The starting design was a 63-residue minibinder that laid its first and third helices against a helical, largely acidic face of its target, a colicin D immunity protein domain-containing protein from Eubacteriales.

Target sequence: MKKIRSLLELMQKNIENGYKSEHAFSTLIEDYIHDNFWQINEENEDVATYLNDDVLDICEQTELGLEGTQFRTEVVEAYHKLLKMAEMIGEAGAR

Starting design: SPDEVRRLKNAIREAFERAKSSEAVERLRAALEAIEASGLSEDEKRRRLRAVFKELWKVVKAA

All structures and binding outcomes described here came from prediction, not from measurement.

On the binder's first helix, Arg7 formed salt bridges with target Asp31 and Asp35, Leu8 rested on target His34, and Ala11, Glu14, Ala15 and Arg18 gathered around target Trp38. On its third helix, Arg46, Arg50 and Lys54 paired with target carboxylates, while Phe53 and Trp57 lay against the target's aromatic Phe37 and Trp38. Each variant was made from, and compared with, the best design so far, called the reference.

The W57Y variant was predicted to bind the target far better than the starting design. The binder's tryptophan had lain against target Phe37, Trp38, Asn41 and Asn52. Tyrosine kept those neighbours, reached target Ala48 and Thr49, and hydrogen-bonded to Asn41 and Thr49. Binder Lys54 and Lys61 also gained contacts. A ring tipped with a hydroxyl probably suited a site that was partly aromatic and partly polar. W57Y was carried forward.

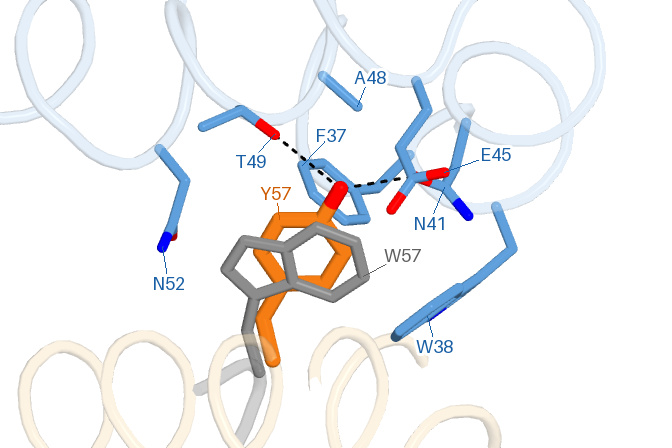
W57Y, with the old side chain in gray, the new one in orange, and target residues including Phe37, Trp38, Asn41 and Thr49 in blue. The close-ups each come from a single predicted structure, whose polar contacts are dashed; the discussion ignores those that don't recur across predictions.

Judged against the reference, E4S with V59A conferred improved predicted binding. Binder Glu4 had touched target Thr27 while holding its negative charge close to target Asp31. Serine hydrogen-bonded to that aspartate instead. Binder position 59, on the third helix, made no lasting target contact with either side chain. Relief of charge repulsion was the likelier explanation, although the replacements were not separated. Both were kept.

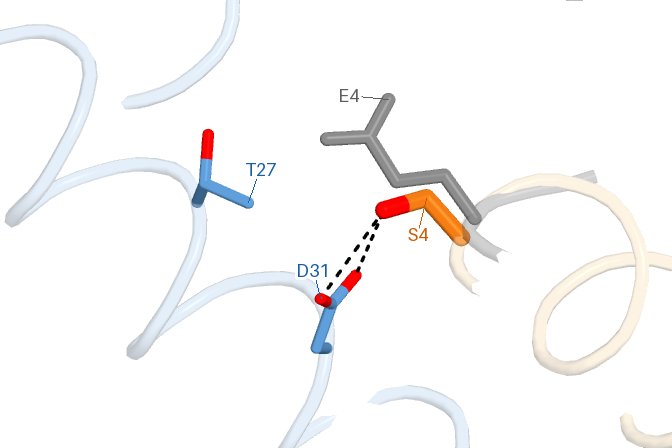
E4S beside target Thr27 and Asp31.

L8G with R50Y yielded a binder expected to grip the target far less firmly than the reference. Glycine gave up nearly all of the leucine's contact with target His34. Tyrosine hydrogen-bonded to target Glu30 and lay against His34 and Glu60, but could not replace the arginine's salt bridges to target Glu30, Glu60 and Glu63. Lost packing, lost charge and glycine's tendency to loosen a helix could each have contributed. Neither replacement was kept.

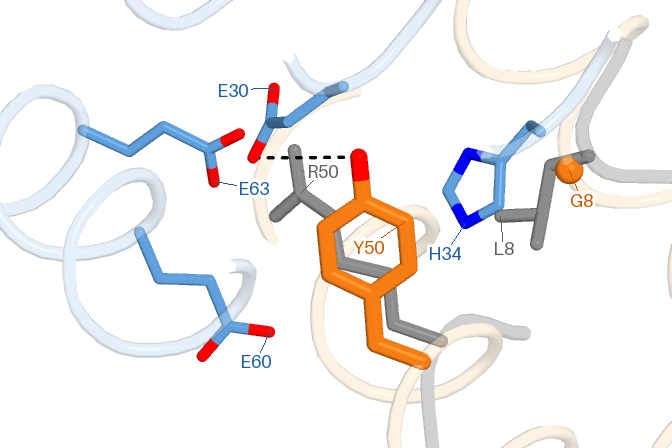
R50Y and L8G with target Glu30, His34, Glu60 and Glu63.

Next came R18N, which was modelled to bind about as strongly as the reference. Asparagine leaned on target Trp38 from the first helix, as arginine had, suggesting that this contact needed neither a long side chain nor a positive charge. The reference retained Arg18.

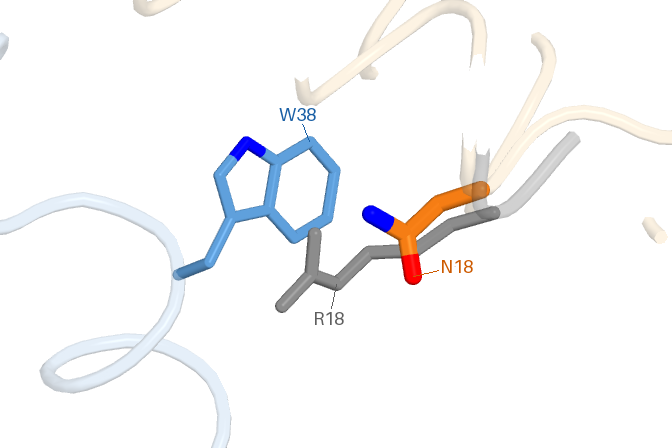
R18N next to target Trp38.

The variant combining L8F and R50K was predicted to bind far worse. Phenylalanine still met target His34, but binder Ala11 and Phe53 lost their contacts with that histidine. Lysine kept the salt bridge to target Glu60 without those to Glu30 and Glu63. The larger ring may have disturbed the packing around His34, though this pair alone could not distinguish that from the loss of charge pairing. Both were dropped.

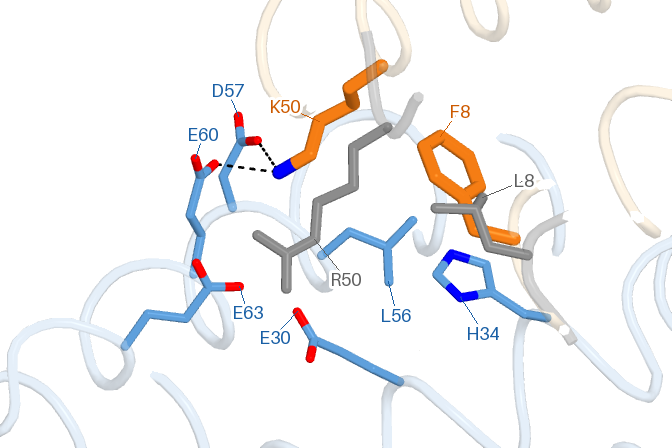
R50K and L8F among target residues including Glu30, His34, Glu60 and Glu63.

Set against the reference, A15T improved computed binding. The first-helix alanine had simply rested against target Trp38, whereas threonine both touched it and hydrogen-bonded to it. Binder Phe53 gained contact with target Leu56, while binder Ala11 lost its backbone hydrogen bond to Trp38 and binder Glu14 drew away from the ring. A compact side chain with a hydroxyl seemed to fit well beside the indole. A15T joined the reference.

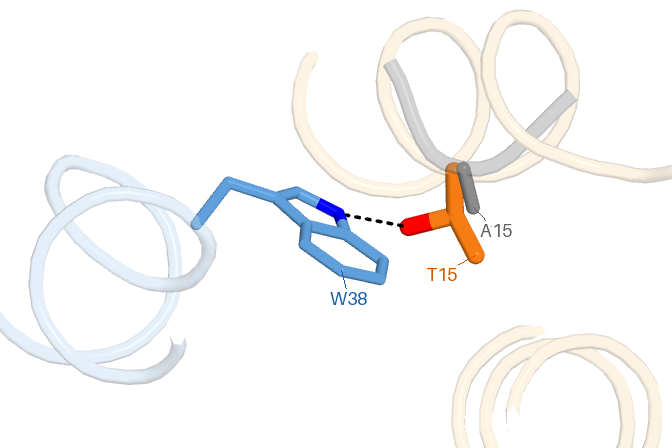
A15T alongside target Trp38.

E14M produced a binder expected to hold the target about as firmly as the reference. Binder Glu14 had only grazed target Trp38, and methionine settled against it. Methionine often sits well on aromatic rings, but this added contact brought no evident benefit, and the replacement was not kept.

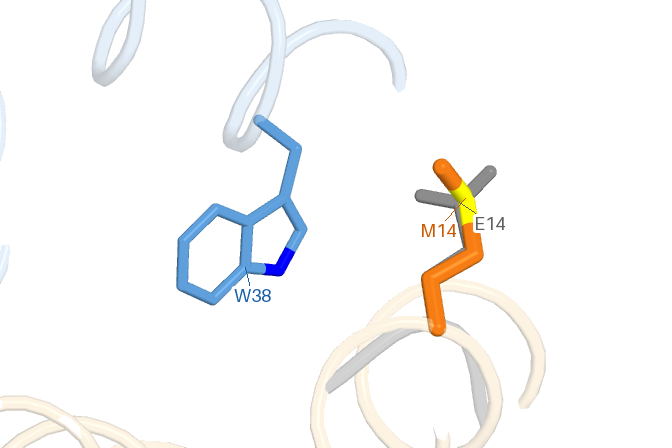
E14M near target Trp38.

R18S and F53M were evaluated together, and this binder was predicted to bind more weakly than the reference. Serine lost the arginine's contact with target Trp38. Binder Phe53 had spanned target His34, Phe37 and Leu56, whereas methionine reached only His34. Binder Tyr57 also shifted toward His34, giving up target Asn41 and Ala48. The broad phenyl ring may have helped seat the third helix, but its role was not isolated. The reference stood.

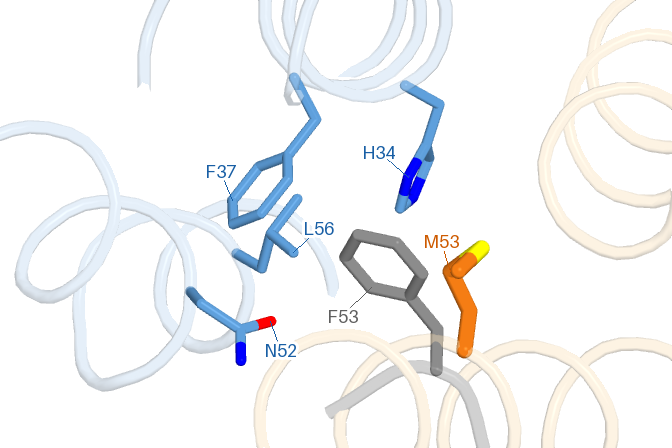
F53M with target His34, Phe37, Asn52 and Leu56.

For the T15R variant, the prediction was far worse binding. Arginine lost the threonine's hydrogen bond to target Trp38, although it lay along Phe37 and Trp38 and hydrogen-bonded to target Asn52. Meanwhile, binder Tyr57 lost contact with Trp38. The long side chain apparently intruded on surface that the tyrosine already used, so its new contacts came at a neighbour's expense. The binder kept Thr15.

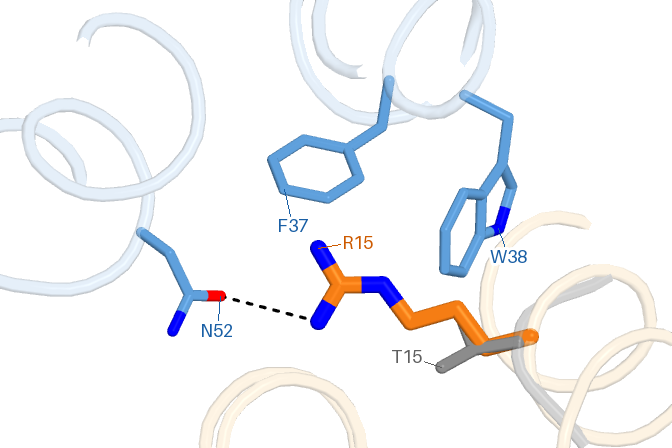
T15R with target Phe37, Trp38 and Asn52.

Relative to the reference, T15Y with R46Y greatly diminished predicted binding. Binder Tyr15 covered target Phe37 and Trp38 without the threonine's hydrogen bond, and binder Tyr57 again came off Trp38. On the third helix, Tyr46 exchanged a salt bridge with target Glu63 for packing and a hydrogen bond with target Glu30. The resemblance to T15R suggested crowding at position 15, though R46Y could have shared the blame. Neither was retained.

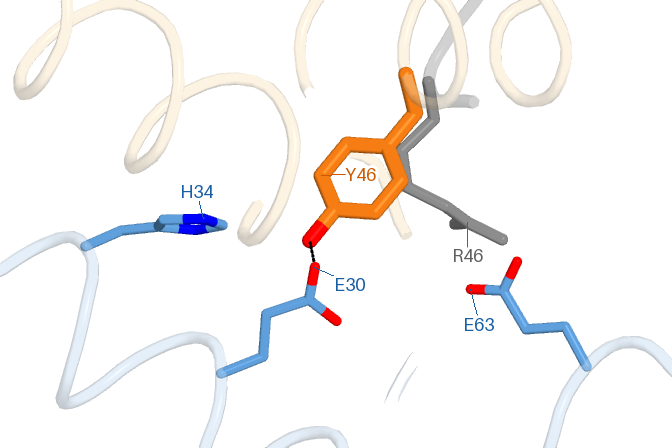
R46Y beside target Glu30, His34 and Glu63.

S4A with Y57W gave a binder modelled to grip far less firmly than the reference. Alanine could not make the serine's hydrogen bond to target Asp31. Tryptophan covered much the same surface as tyrosine but lacked its hydrogen bond to target Asn41, and binder Lys54 lost its hold on target Asn52. Each replacement removed a bonded hydroxyl, so either might have mattered. Both were set aside.

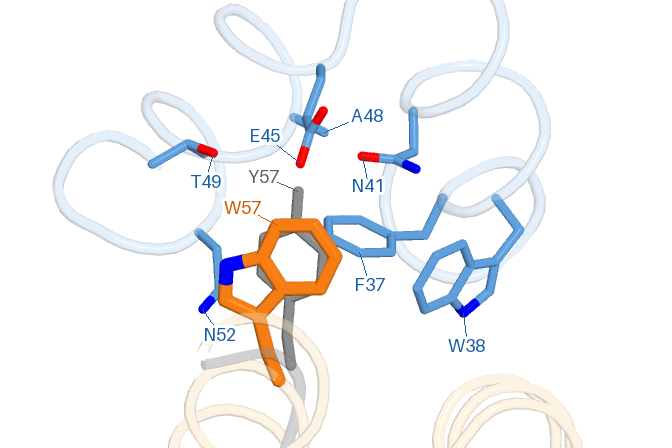
Y57W, from the variant also carrying S4A, with target residues including Trp38, Asn41 and Asn52.

Evaluated alone, Y57W was predicted to bind more weakly than the reference. Tryptophan touched the same target residues as tyrosine, namely Phe37, Trp38, Asn41, Ala48 and Asn52, which pointed to the missing Asn41 hydrogen bond as the cost. The decline was smaller than with S4A included, implying that binder Ser4 made a contribution of its own. Tyrosine stayed.

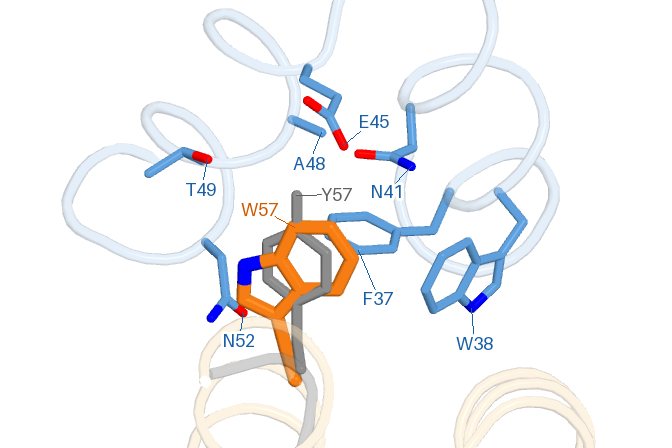
Y57W amid target residues including Phe37, Trp38, Asn41 and Ala48.

The Y57H variant was computed to bind the target far worse. Histidine remained on target Phe37 and Trp38 and hydrogen-bonded to Asn52, but no longer reached Asn41 or Ala48. Binder Lys54 also lost its backbone hydrogen bond with target Asn52 and its salt bridge to target Glu60. The smaller ring was probably too short to span the site, and it was not adopted.

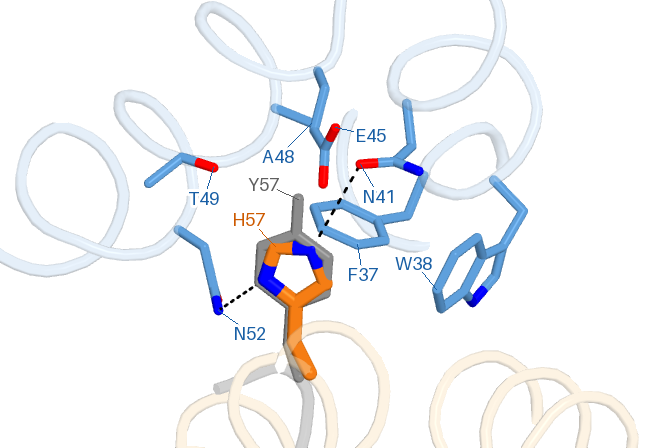
Y57H with target residues including Phe37, Trp38, Asn41 and Asn52.

Judged against the reference, R50K left predicted binding about the same. Lysine preserved the salt bridges to target Glu30 and Glu63, losing only the packing against Glu60, so either positive side chain seemed adequate. This made L8F the stronger suspect in the earlier pairing with R50K, although the reference had since gained A15T. Binder Arg50 was retained.

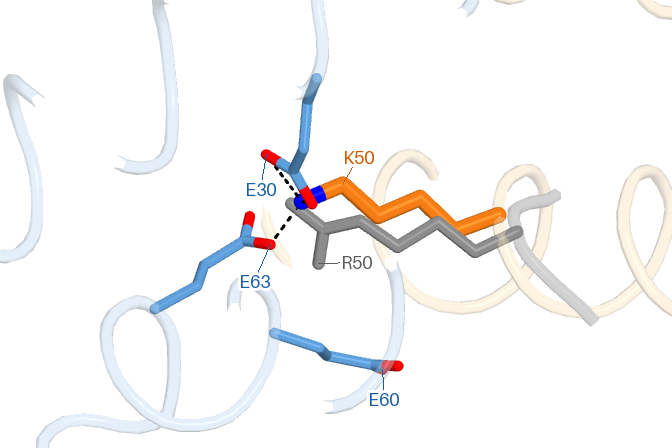
R50K facing target Glu30, Glu60 and Glu63.

R7S with R18H yielded a binder expected to grip about as firmly as the reference. Serine replaced the salt bridges to target Asp31 and Asp35 with a hydrogen bond to Asp35. Histidine maintained contact with target Trp38, and binder Glu14 returned to that ring. The salt bridges appeared dispensable in this combination, perhaps because charges near solvent are almost as well satisfied by water. Neither replacement was carried forward.

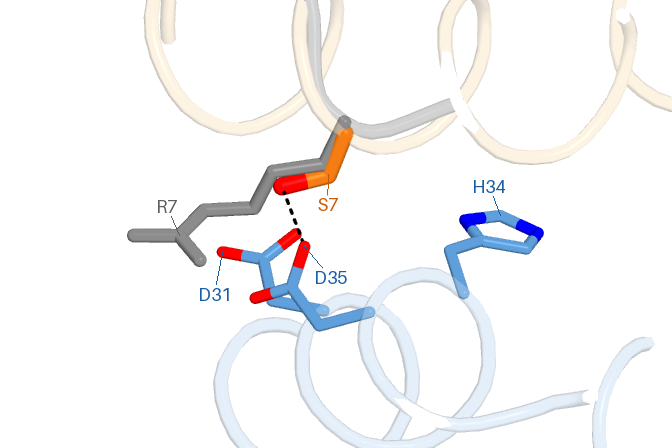
R7S near target Asp31, His34 and Asp35.

R18K was evaluated next, and was modelled to bind about as strongly as the reference. Lysine lay against target Trp38 as arginine had, and binder Glu14 again gained contact there. Along with the asparagine and histidine variants, this suggested a tolerant position. The reference was unchanged.

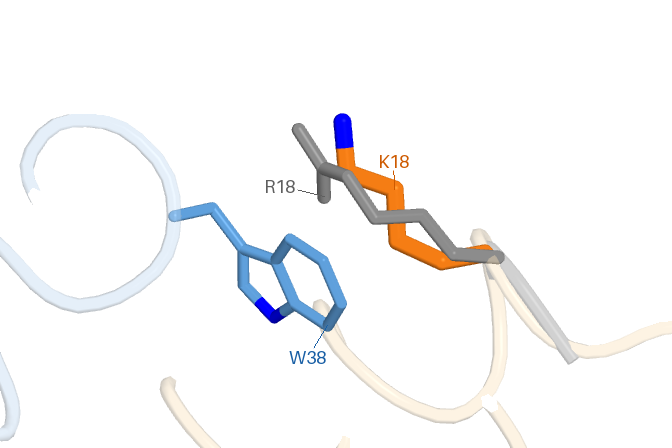
R18K beside target Trp38.

The variant with R46M and R47K was predicted to bind about as well as the reference. Methionine gave up the salt bridge to target Glu63 and only brushed Glu30 and His34, while binder position 47 scarcely reached target Glu60 with either side chain. Binder Lys54 also lost its salt bridge to Glu60. Binder Arg50 may have supplied enough charge for this acidic patch. Neither replacement was kept.

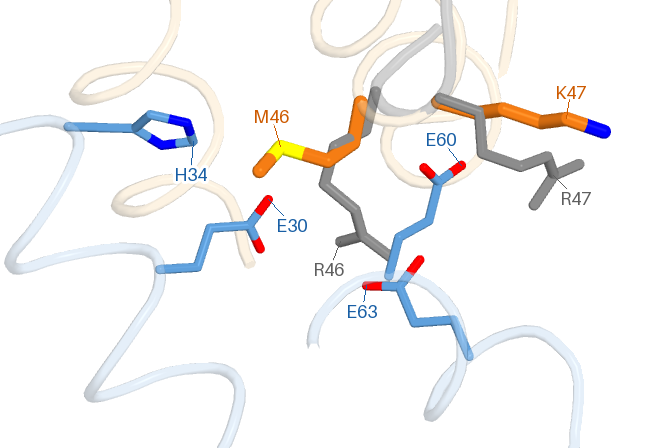
R46M and R47K with target Glu30, His34, Glu60 and Glu63.

The best design overall carried E4S, A15T, W57Y and V59A. It was predicted to bind far better than the starting design, and its interface was modelled with confidence.

Final design: SPDSVRRLKNAIRETFERAKSSEAVERLRAALEAIEASGLSEDEKRRRLRAVFKELYKAVKAA

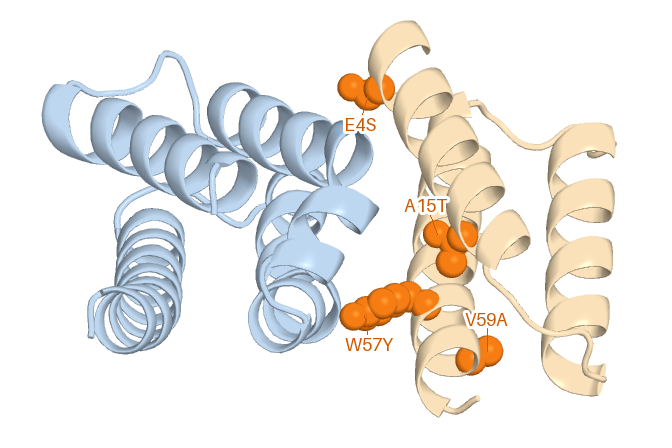
The whole final complex, with the target in pale blue, the binder in pale orange, and the side chains that differ from the start as orange spheres.

The predictions favored a binder that fitted closely around target Phe37 and Trp38 and added well-placed hydrogen bonds. That meant tyrosine at binder position 57, reaching target Asn41, and a compact threonine at 15, against Trp38. On less direct evidence, they also favored serine at binder position 4 opposite target Asp31, leucine at 8 and phenylalanine at 53 against target His34, and a positive side chain at 50 facing target Glu30 and Glu63.

Binder positions 7, 14, 18, 46 and 47 each accepted at least one replacement with little predicted effect. The choices to avoid were tryptophan or histidine at 57 and bulk at 15. Combined replacements also argued, less certainly, against glutamate or alanine at 4, glycine or a large ring at 8, an uncharged ring at 50, and loss of the ring at 53.